Reading a three-helix minibinder against an invasion associated locus B family protein

The target is an invasion associated locus B family protein from Bradyrhizobium, and the chain shown may be one domain of it. Its sequence is: MKDITYGDWRKLCFKPGGSKTLCRTSITGTFTTGQVAVRVDIVEREGDPTARLQVFSPVGMYLPKPAKLTIDQGEPHSVPYTWCLTNACIAGTVADPKMVKEMDSGRTLRLEFVDSNLLLLTTSLPLAQFASIHKGAPAQTLEQDIDE

The binder is a 91-residue minibinder whose helices do most of the work at the interface. Its starting sequence is: GVIERNDDMEPIKELLKKNPNAYAEIFFVLLDKGFTKEFAKRFLKALRKLQKATGAKEFDFKLYEYDDGSRAIIIIAPDGSTIELYAEPPQ

Computed backbone of the complex, before any changes:
Amino acid sequence: MKDITYGDWRKLCFKPGGSKTLCRTSITGTFTTGQVAVRVDIVEREGDPTARLQVFSPVGMYLPKPAKLTIDQGEPHSVPYTWCLTNACIAGTVADPKMVKEMDSGRTLRLEFVDSNLLLLTTSLPLAQFASIHKGAPAQTLEQDIDE
Amino acid sequence: GVIERNDDMEPIKELLKKNPNAYAEIFFVLLDKGFTKEFAKRFLKALRKLQKATGAKEFDFKLYEYDDGSRAIIIIAPDGSTIELYAEPPQ
Repeated sequence: MKDITYGDWRKLCFKPGGSKTLCRTSITGTFTTGQVAVRVDIVEREGDPTARLQVFSPVGMYLPKPAKLTIDQGEPHSVPYTWCLTNACIAGTVADPKMVKEMDSGRTLRLEFVDSNLLLLTTSLPLAQFASIHKGAPAQTLEQDIDE
Repeated sequence: GVIERNDDMEPIKELLKKNPNAYAEIFFVLLDKGFTKEFAKRFLKALRKLQKATGAKEFDFKLYEYDDGSRAIIIIAPDGSTIELYAEPPQ
């Protein structure tokens, strides 16, 4: 995939009143046009030991072939698609503690997609900031009393 | 004109089917679709109001996009009750 610029990792949390906080630690890659090309999220809920990995790809992917995620020279992780929507296809899987630990200590996260023309598309994004952003205070915590 | 983008609401429909209180997940889905934080908060309030009024756990949704980039979401309860929300065009 050509000319993707990755921003910084950022953590955003939302707390609905009287309920558990959900936090999303994300990085976004954009094409030179400004259109979102790729996003990777680690999604965690307070009190839930299982995190979720989400990967947003461009549209036009060959859905029977899962996205593939590899950290440095580690074993690849298969990330099956769940939705293809107007602006993105979304793949997701449980982010077990091993995967999160690989991200905390890794340098590069590589994504591989197969498009509808059966071409292999690849991109790599940095992990240097992930550990500190993931374990640190969120950039913002939003709250809302849903009943009021 | 008007474009229907109802398939874009399927993730929210599935989140609610799995957990009627999936407000935080829905909030982030709405942000991902370019809605403002304020609109997302209004959506959650409207959804909760309709949940309380109807007792329903599953909902349907319609999403419309207009020529100027503005959008409307209609929340539809099983009994046919609805709430419509309007989002100004993105900045």

In the starting model, the binder's helix 1 sits over the target's Trp83, Leu85 and Thr86, with Asp8 hydrogen bonding to Thr86. Helix 2 lies across target strands: Phe27 and Phe28 cover a greasy patch around Leu12, Phe14, Leu22 and Leu142, while Glu25 and Asp32 form salt bridges with target arginines. Helix 3 runs along the target's C-terminal stretch, from Gln140 to Asp147.

Structures and outcomes alike are computed, not measured: each complex is a predicted model, judged at its interface. Whether any of these designs binds in reality is unknown. Each mutant is built on the template, meaning the best design so far, and replaces it only if it is predicted to do better.

Problem: The first mutant carries the edit F27H. In the template, the binder's Phe27, on helix 2, packs against the target's Phe14 and Leu142. Can histidine take its place?

Solution: F27H is predicted to destabilize the complex strongly, so Phe27 stays. The model finds no settled placement for the mutant, so its new contacts can't be read. A likely reason is that histidine is more polar than phenylalanine and suits this greasy pocket less well.

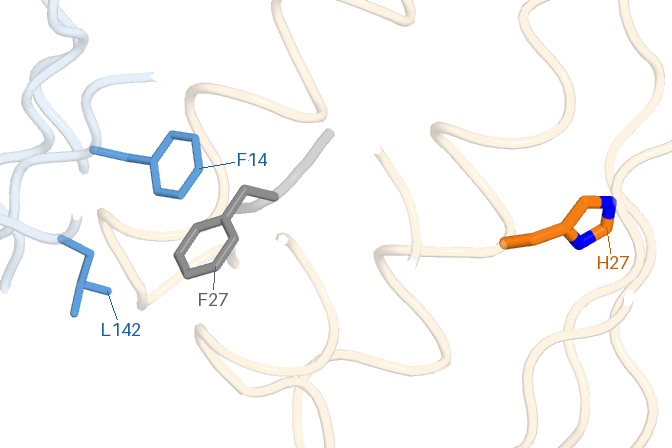
Close-up of F27H laid onto the template's pose, with the old side chain gray, the new one orange and the target's Phe14 and Leu142 blue. Throughout, dashed lines are the polar contacts of just the one model drawn; the text follows the consensus of the predictions, so the two can differ.

Problem: The next edit is R48K, on helix 3. The binder's Arg48 packs on the target's Ile146 and Asp147 and forms a salt bridge with Asp147. Is another positive side chain enough?

Solution: The mutant underperforms the template in silico, by a plain margin, and Arg48 is kept. Lys48 still packs on the target's Ile146, but the contact with Asp147 is gone, and the binder's Ala24 also loses its contact with the target's Phe14. The missing salt bridge probably accounts for some of the loss, even though the charge itself is conserved.

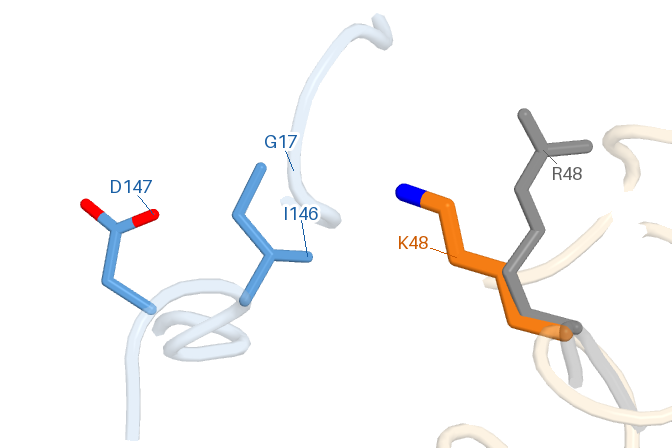
Close-up of R48K with the target's Gly17, Ile146 and Asp147.

Problem: Two edits now come together, D32E and L44Q. The binder's Asp32, on helix 2, forms salt bridges with the target's Arg24 and Arg39. Its Leu44, on helix 3, packs on the target's Phe14 and Ile146. What happens when the acid grows longer and the leucine turns polar?

Solution: Binding is predicted to be badly impaired, and neither edit is carried forward. Neither new side chain has a reliable modelled position. Glutamine may be too polar for the greasy spot Leu44 fills, but the pair was tried only together, so the blame can't be divided.

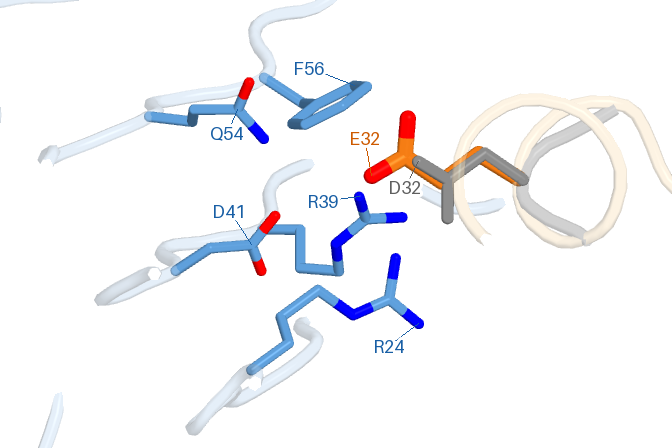
Close-up of D32E laid onto the template's pose, with the target's Arg24, Arg39, Asp41, Gln54 and Phe56.

Problem: The next mutant combines F27L and K45Y. Phe27 covers the target's Phe14 and Leu142, as before, while the binder's Lys45, on helix 3, only grazes the target's Gln144, Ile146 and Glu148. Does a smaller greasy residue at 27 serve, with an aromatic ring at 45?

Solution: This pair is expected to reduce affinity greatly, and the template is unchanged. Again the model gives no dependable contacts. Leucine is greasy but smaller than phenylalanine and has no ring, so it may fill the pocket poorly; the share owed to K45Y is unknown.

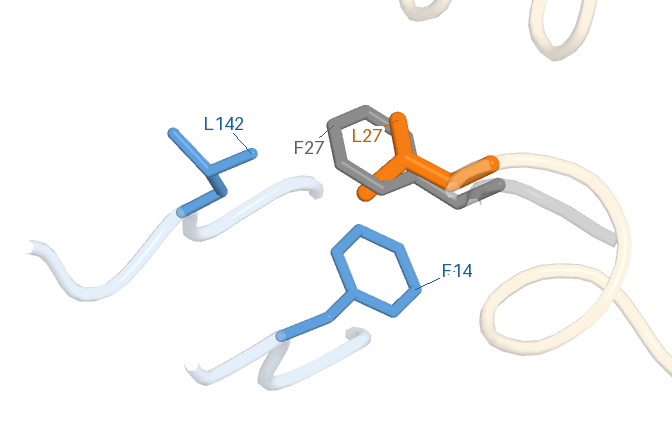
Close-up of F27L with the target's Phe14 and Leu142.

Problem: D7K reverses a charge on helix 1. The binder's Asp7 does little more than brush the target's Leu85. What does a lysine do there?

Solution: The mutant outperforms the template in silico, plainly, and D7K is carried forward. Lys7 now packs on the target's Leu85, although Ala24 loses its contact with the target's Phe14. Lysine's long, partly greasy chain probably covers the leucine better than a short acid can.

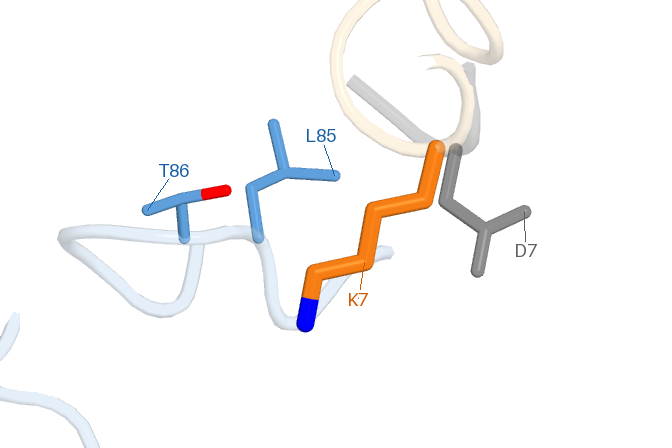
Close-up of D7K with the target's Leu85 and Thr86.

Problem: R48D returns to helix 3, where the binder's Arg48 packs on the target's Ile146 and Asp147 and pairs with the aspartate's charge. What if that charge is reversed?

Solution: The edit is predicted to be very harmful, and Arg48 remains. Asp48 still touches the target's Ile146 but now sits near Asp147 with the same charge, and the binder's Leu44 loses its contact with Ile146. Repulsion in place of a salt bridge is the likely cause.

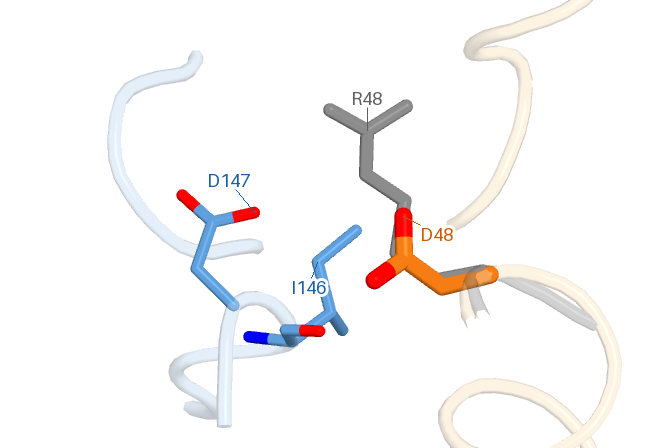
Close-up of R48D with the target's Ile146 and Asp147.

Problem: Now A24S and R48V are made together. The binder's Ala24, on helix 2, packs on the target's Pro16 and Leu22; Arg48 holds Ile146 and Asp147. Can a small polar residue and a neutral greasy one replace them?

Solution: The complex is predicted to be much less stable, and both edits are dropped. Ser24 keeps the target's Leu22 but not Pro16, Val48 keeps Ile146 but not Asp147, and the binder's Lys45 loses Glu148. Valine carries no charge to pair with Asp147, which may explain part of the result; the effect of A24S can't be separated.

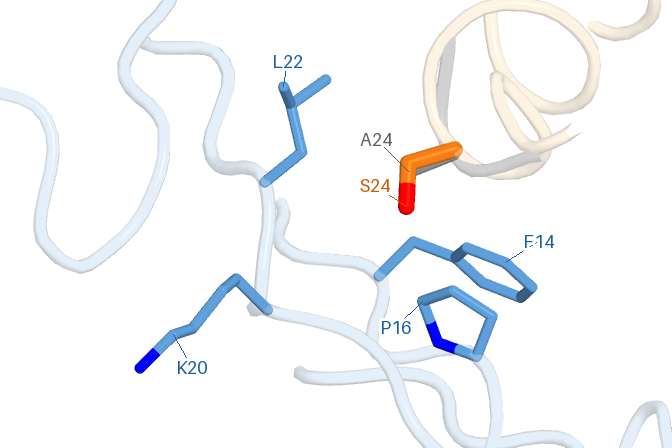
Close-up of A24S with the target's Phe14, Pro16, Lys20 and Leu22.

Problem: L31K places a charge on helix 2. The binder's Leu31 makes only slight contact with the target's Leu12. Is so small a contact open to change?

Solution: The mutant underperforms the template by a wide margin in silico, so Leu31 stays. Lys31 has no trustworthy modelled placement. A charged group may sit badly beside the target's leucine, but so slight a contact doesn't explain so large a loss.

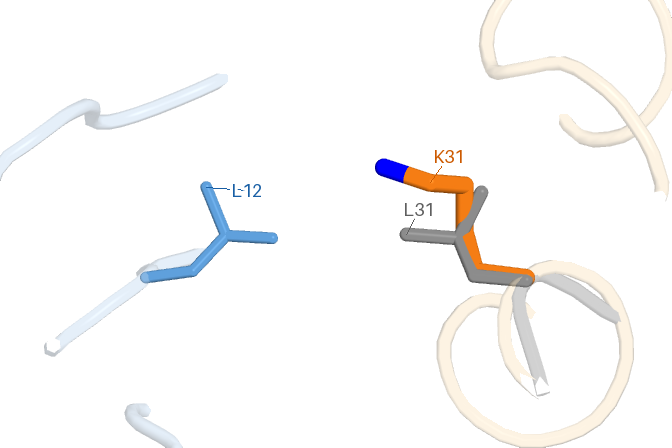
Close-up of L31K laid onto the template's pose, with the target's Leu12.

Problem: K33L makes the opposite kind of swap on helix 2. The binder's Lys33 lies at the edge of the target's Leu85, with little contact. Does a greasy side chain do anything different?

Solution: K33L is predicted to improve binding, plainly, and it joins D7K in the template. Leu33 still only skims the target's Leu85, so the contacts don't account for the gain. Leucine beside leucine is at least a compatible pairing.

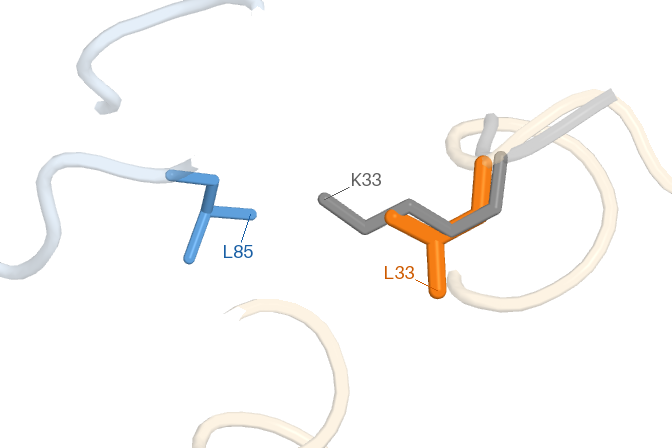
Close-up of K33L with the target's Leu85.

Problem: P11L and F28M come as a pair. The binder's Pro11, on helix 1, packs on the target's Trp83 and Leu85. Its Phe28, on helix 2, packs on the target's Leu12, Cys13, Phe14, Leu22 and Arg24. Can two flexible greasy residues stand in?

Solution: Affinity is expected to fall sharply, and the template is kept. Leu11 holds only the target's Trp83 and Met28 only Leu12. Lys7 and Glu25 lose their contacts with Leu85 and Leu22, while Tyr23 gains Pro16 and Leu33 gains Leu85. Methionine lacks the aromatic ring and probably covers the patch less well, though P11L may also contribute.

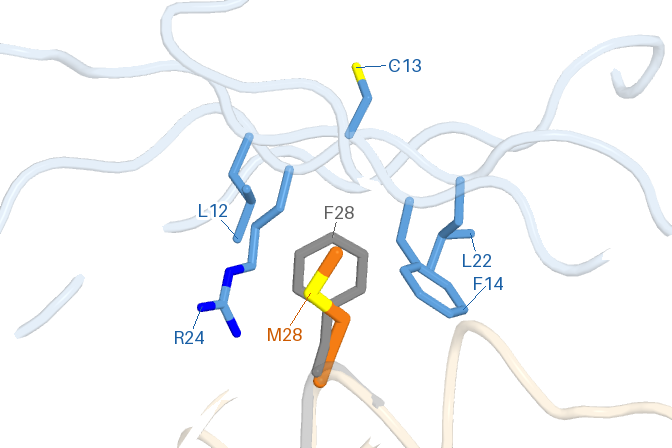
Close-up of F28M with the target's Leu12, Cys13, Phe14, Leu22 and Arg24.

Problem: F28M appears again, this time with E25M. The binder's Glu25, on helix 2, packs on the target's Leu22 and forms a salt bridge with Arg45, while Phe28 spans its five-residue patch. How does the helix fare with methionine at both places?

Solution: The double edit is predicted to be very harmful, and neither change is kept. Met25 still packs on the target's Leu22 but can't pair with Arg45. Met28 keeps every Phe28 contact except Phe14, which Ala24 now touches, and Glu10 loses Trp83. Losing a salt bridge and an aromatic ring together is a plausible cause, with the shares unknown.

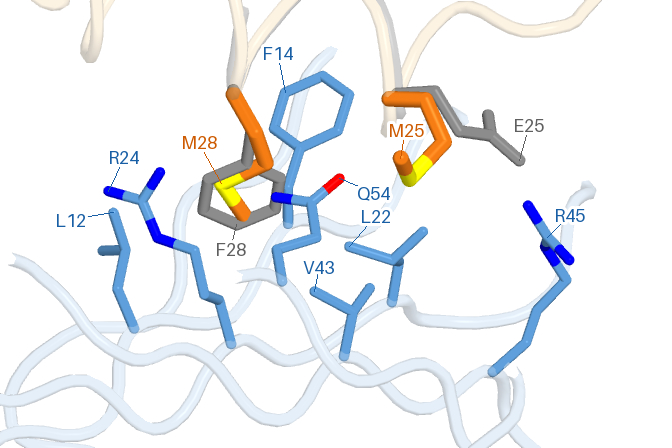
Close-up of F28M and E25M with the target's Leu12, Phe14, Leu22, Arg24, Val43, Arg45 and Gln54.

Problem: K45R is a gentle edit on helix 3. The binder's Lys45 hydrogen bonds to the backbone of the target's Glu148. Does arginine hold on any better?

Solution: The edit is predicted to be harmless, with no real difference from the template, which keeps Lys45. Arg45 makes the same hydrogen bond and also packs on the target's Glu148. Both side chains are long and positive, which fits the similar result.

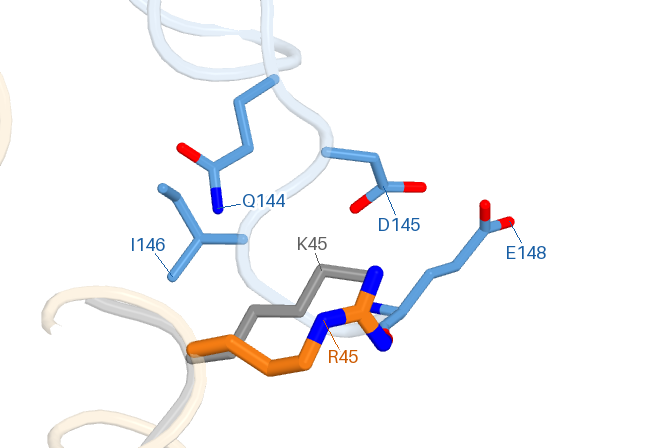
Close-up of K45R with the target's Gln144, Asp145, Ile146 and Glu148.

Problem: K41Q and I83K are made together. The binder's Lys41, on helix 3, packs on the target's Gln144, and its backbone hydrogen bonds to that residue. Ile83, on a binder strand, has no steady contact with the target. What changes when one charge goes and another arrives?

Solution: The pair is predicted to stabilize the complex, plainly, and both edits enter the template. Gln41 repeats the old contacts, and Lys83 still has none that hold. The contacts therefore don't explain the gain, nor show which edit brings it.

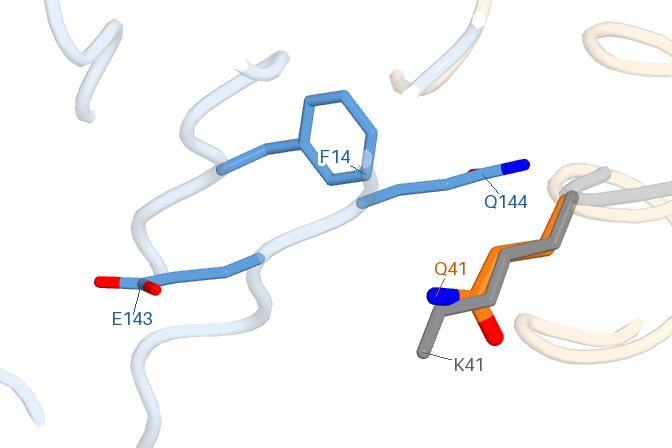
Close-up of K41Q with the target's Phe14, Glu143 and Gln144.

Problem: Q41T tests the new residue on helix 3. Gln41 packs on the target's Gln144, with a hydrogen bond from the binder's backbone. Will a shorter polar side chain do?

Solution: Binding is predicted to be severely impaired, so Gln41 stays. Thr41 still packs on the target's Gln144, but the backbone hydrogen bond is missing. New contacts elsewhere, including a salt bridge from the binder's Lys52 to Asp147, don't make up for it. Threonine suits helices less well than glutamine, which may disturb the backbone here.

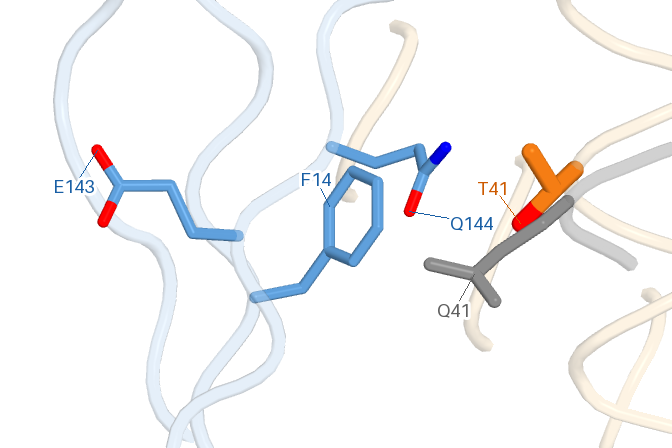
Close-up of Q41T with the target's Phe14, Glu143 and Gln144.

Problem: K37M and Q41M put two methionines on helix 3. The binder's Lys37 packs on the target's Leu12, Gln140 and Leu142 and hydrogen bonds to Gln140, though it lies near the like-charged Arg10. Gln41 holds Gln144. Is more grease better here?

Solution: The mutant is expected to reduce affinity, plainly, and neither edit is adopted. Met37 keeps the target's Leu12 and Gln140 but loses the hydrogen bond and Leu142. Met41 keeps its backbone bond to Gln144 and adds Phe14. Tyr23, Ala24 and Lys45 also gain contacts, so the lost polar link at 37 may matter more than added packing, though the edits aren't separated.

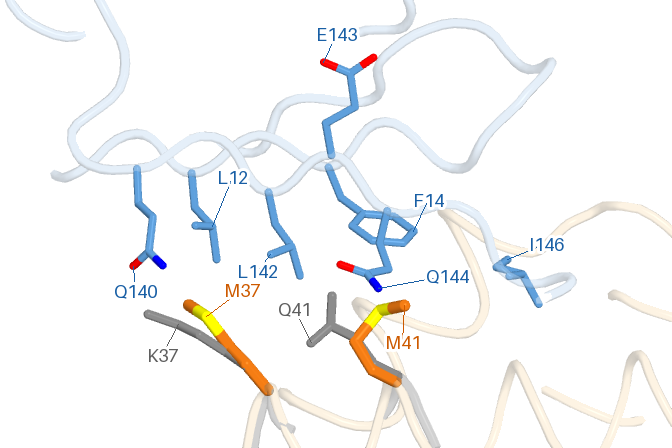
Close-up of K37M and Q41M with the target's Leu12, Phe14, Gln140, Leu142, Glu143, Gln144 and Ile146.

Problem: R5E reverses a charge in the loop before helix 1. The binder's Arg5 packs on the target's Thr86. Does the charge matter?

Solution: In silico the mutant performs about as well as the template, which keeps Arg5. Glu5 has only a faint contact with the target's Thr86. Threonine is uncharged, so there is little reason for it to favor either sign.

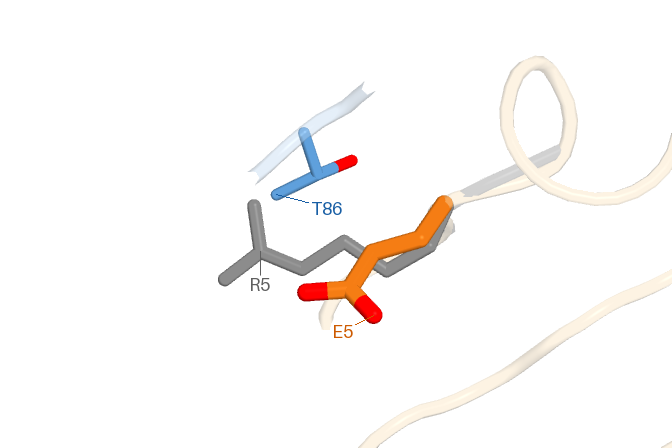
Close-up of R5E with the target's Thr86.

Problem: A24Y puts a large ring on helix 2, where the binder's small Ala24 packs on the target's Pro16 and Leu22. Is there room for it?

Solution: The edit is predicted to destabilize the complex strongly, and Ala24 is retained. Tyr24 keeps both contacts and adds packing and a hydrogen bond with the target's Arg45, yet Phe28 loses Cys13. The extra contacts don't pay off, perhaps because the bulky ring crowds its neighbors.

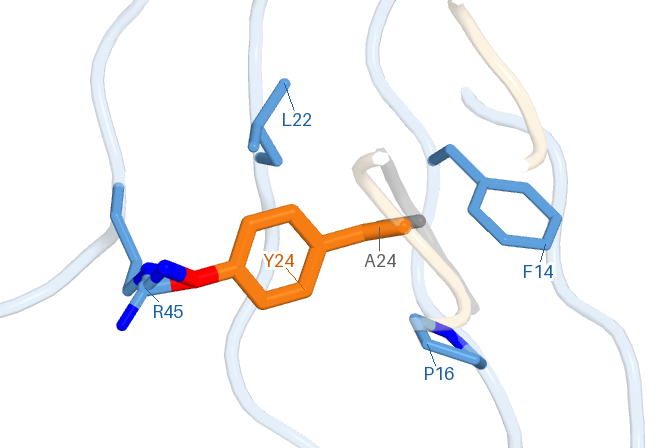
Close-up of A24Y with the target's Phe14, Pro16, Leu22 and Arg45.

The overall best design is therefore the template carrying D7K, K33L, K41Q and I83K, predicted to be far better than the start. Its sequence is: GVIERNKDMEPIKELLKKNPNAYAEIFFVLLDLGFTKEFAQRFLKALRKLQKATGAKEFDFKLYEYDDGSRAIIIIAPDGSTKELYAEPPQ

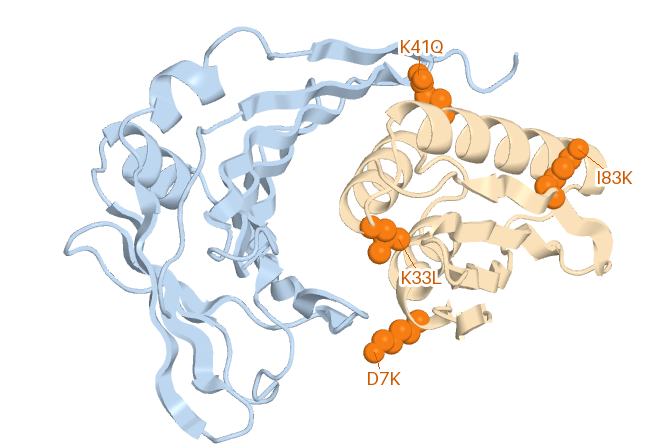
The whole final complex, with the target pale blue, the binder pale orange and the side chains that differ from the start shown as orange spheres.

What does this target want from a binder? The predictions favor large aromatic side chains at binder positions 27 and 28, over the target's Phe14, Leu12, Leu22 and Leu142. Histidine fails at 27 even alone, while the evidence against leucine there and methionine at 28 comes from paired edits. Between these rings and the target's Pro16 and Leu22, position 24 favors small alanine: tyrosine does badly, and serine does too, though only alongside another edit.

Charge needs to match its partner. Arginine at 48 suits the target's Asp147 better than lysine and far better than aspartate. Acids at 25 and 32 face target arginines and look worth keeping, although their edits were never tested alone. Lysine at 37 also seems useful for its link to Gln140, with the same caution.

At 41, glutamine is favored over threonine, and a steady helix backbone beside Gln144 seems to matter. Near the target's Leu85, lysine at 7 and leucine at 33 are favored. Positions 5 and 45 tolerate the single swaps tried. Leucine at 31 is best left alone, despite its slight contact.

The things to avoid are polar or undersized replacements in the greasy patch, bulk at 24, and a negative charge facing Asp147. Added contacts alone are a poor guide: several mutants gain some and are still predicted to bind worse.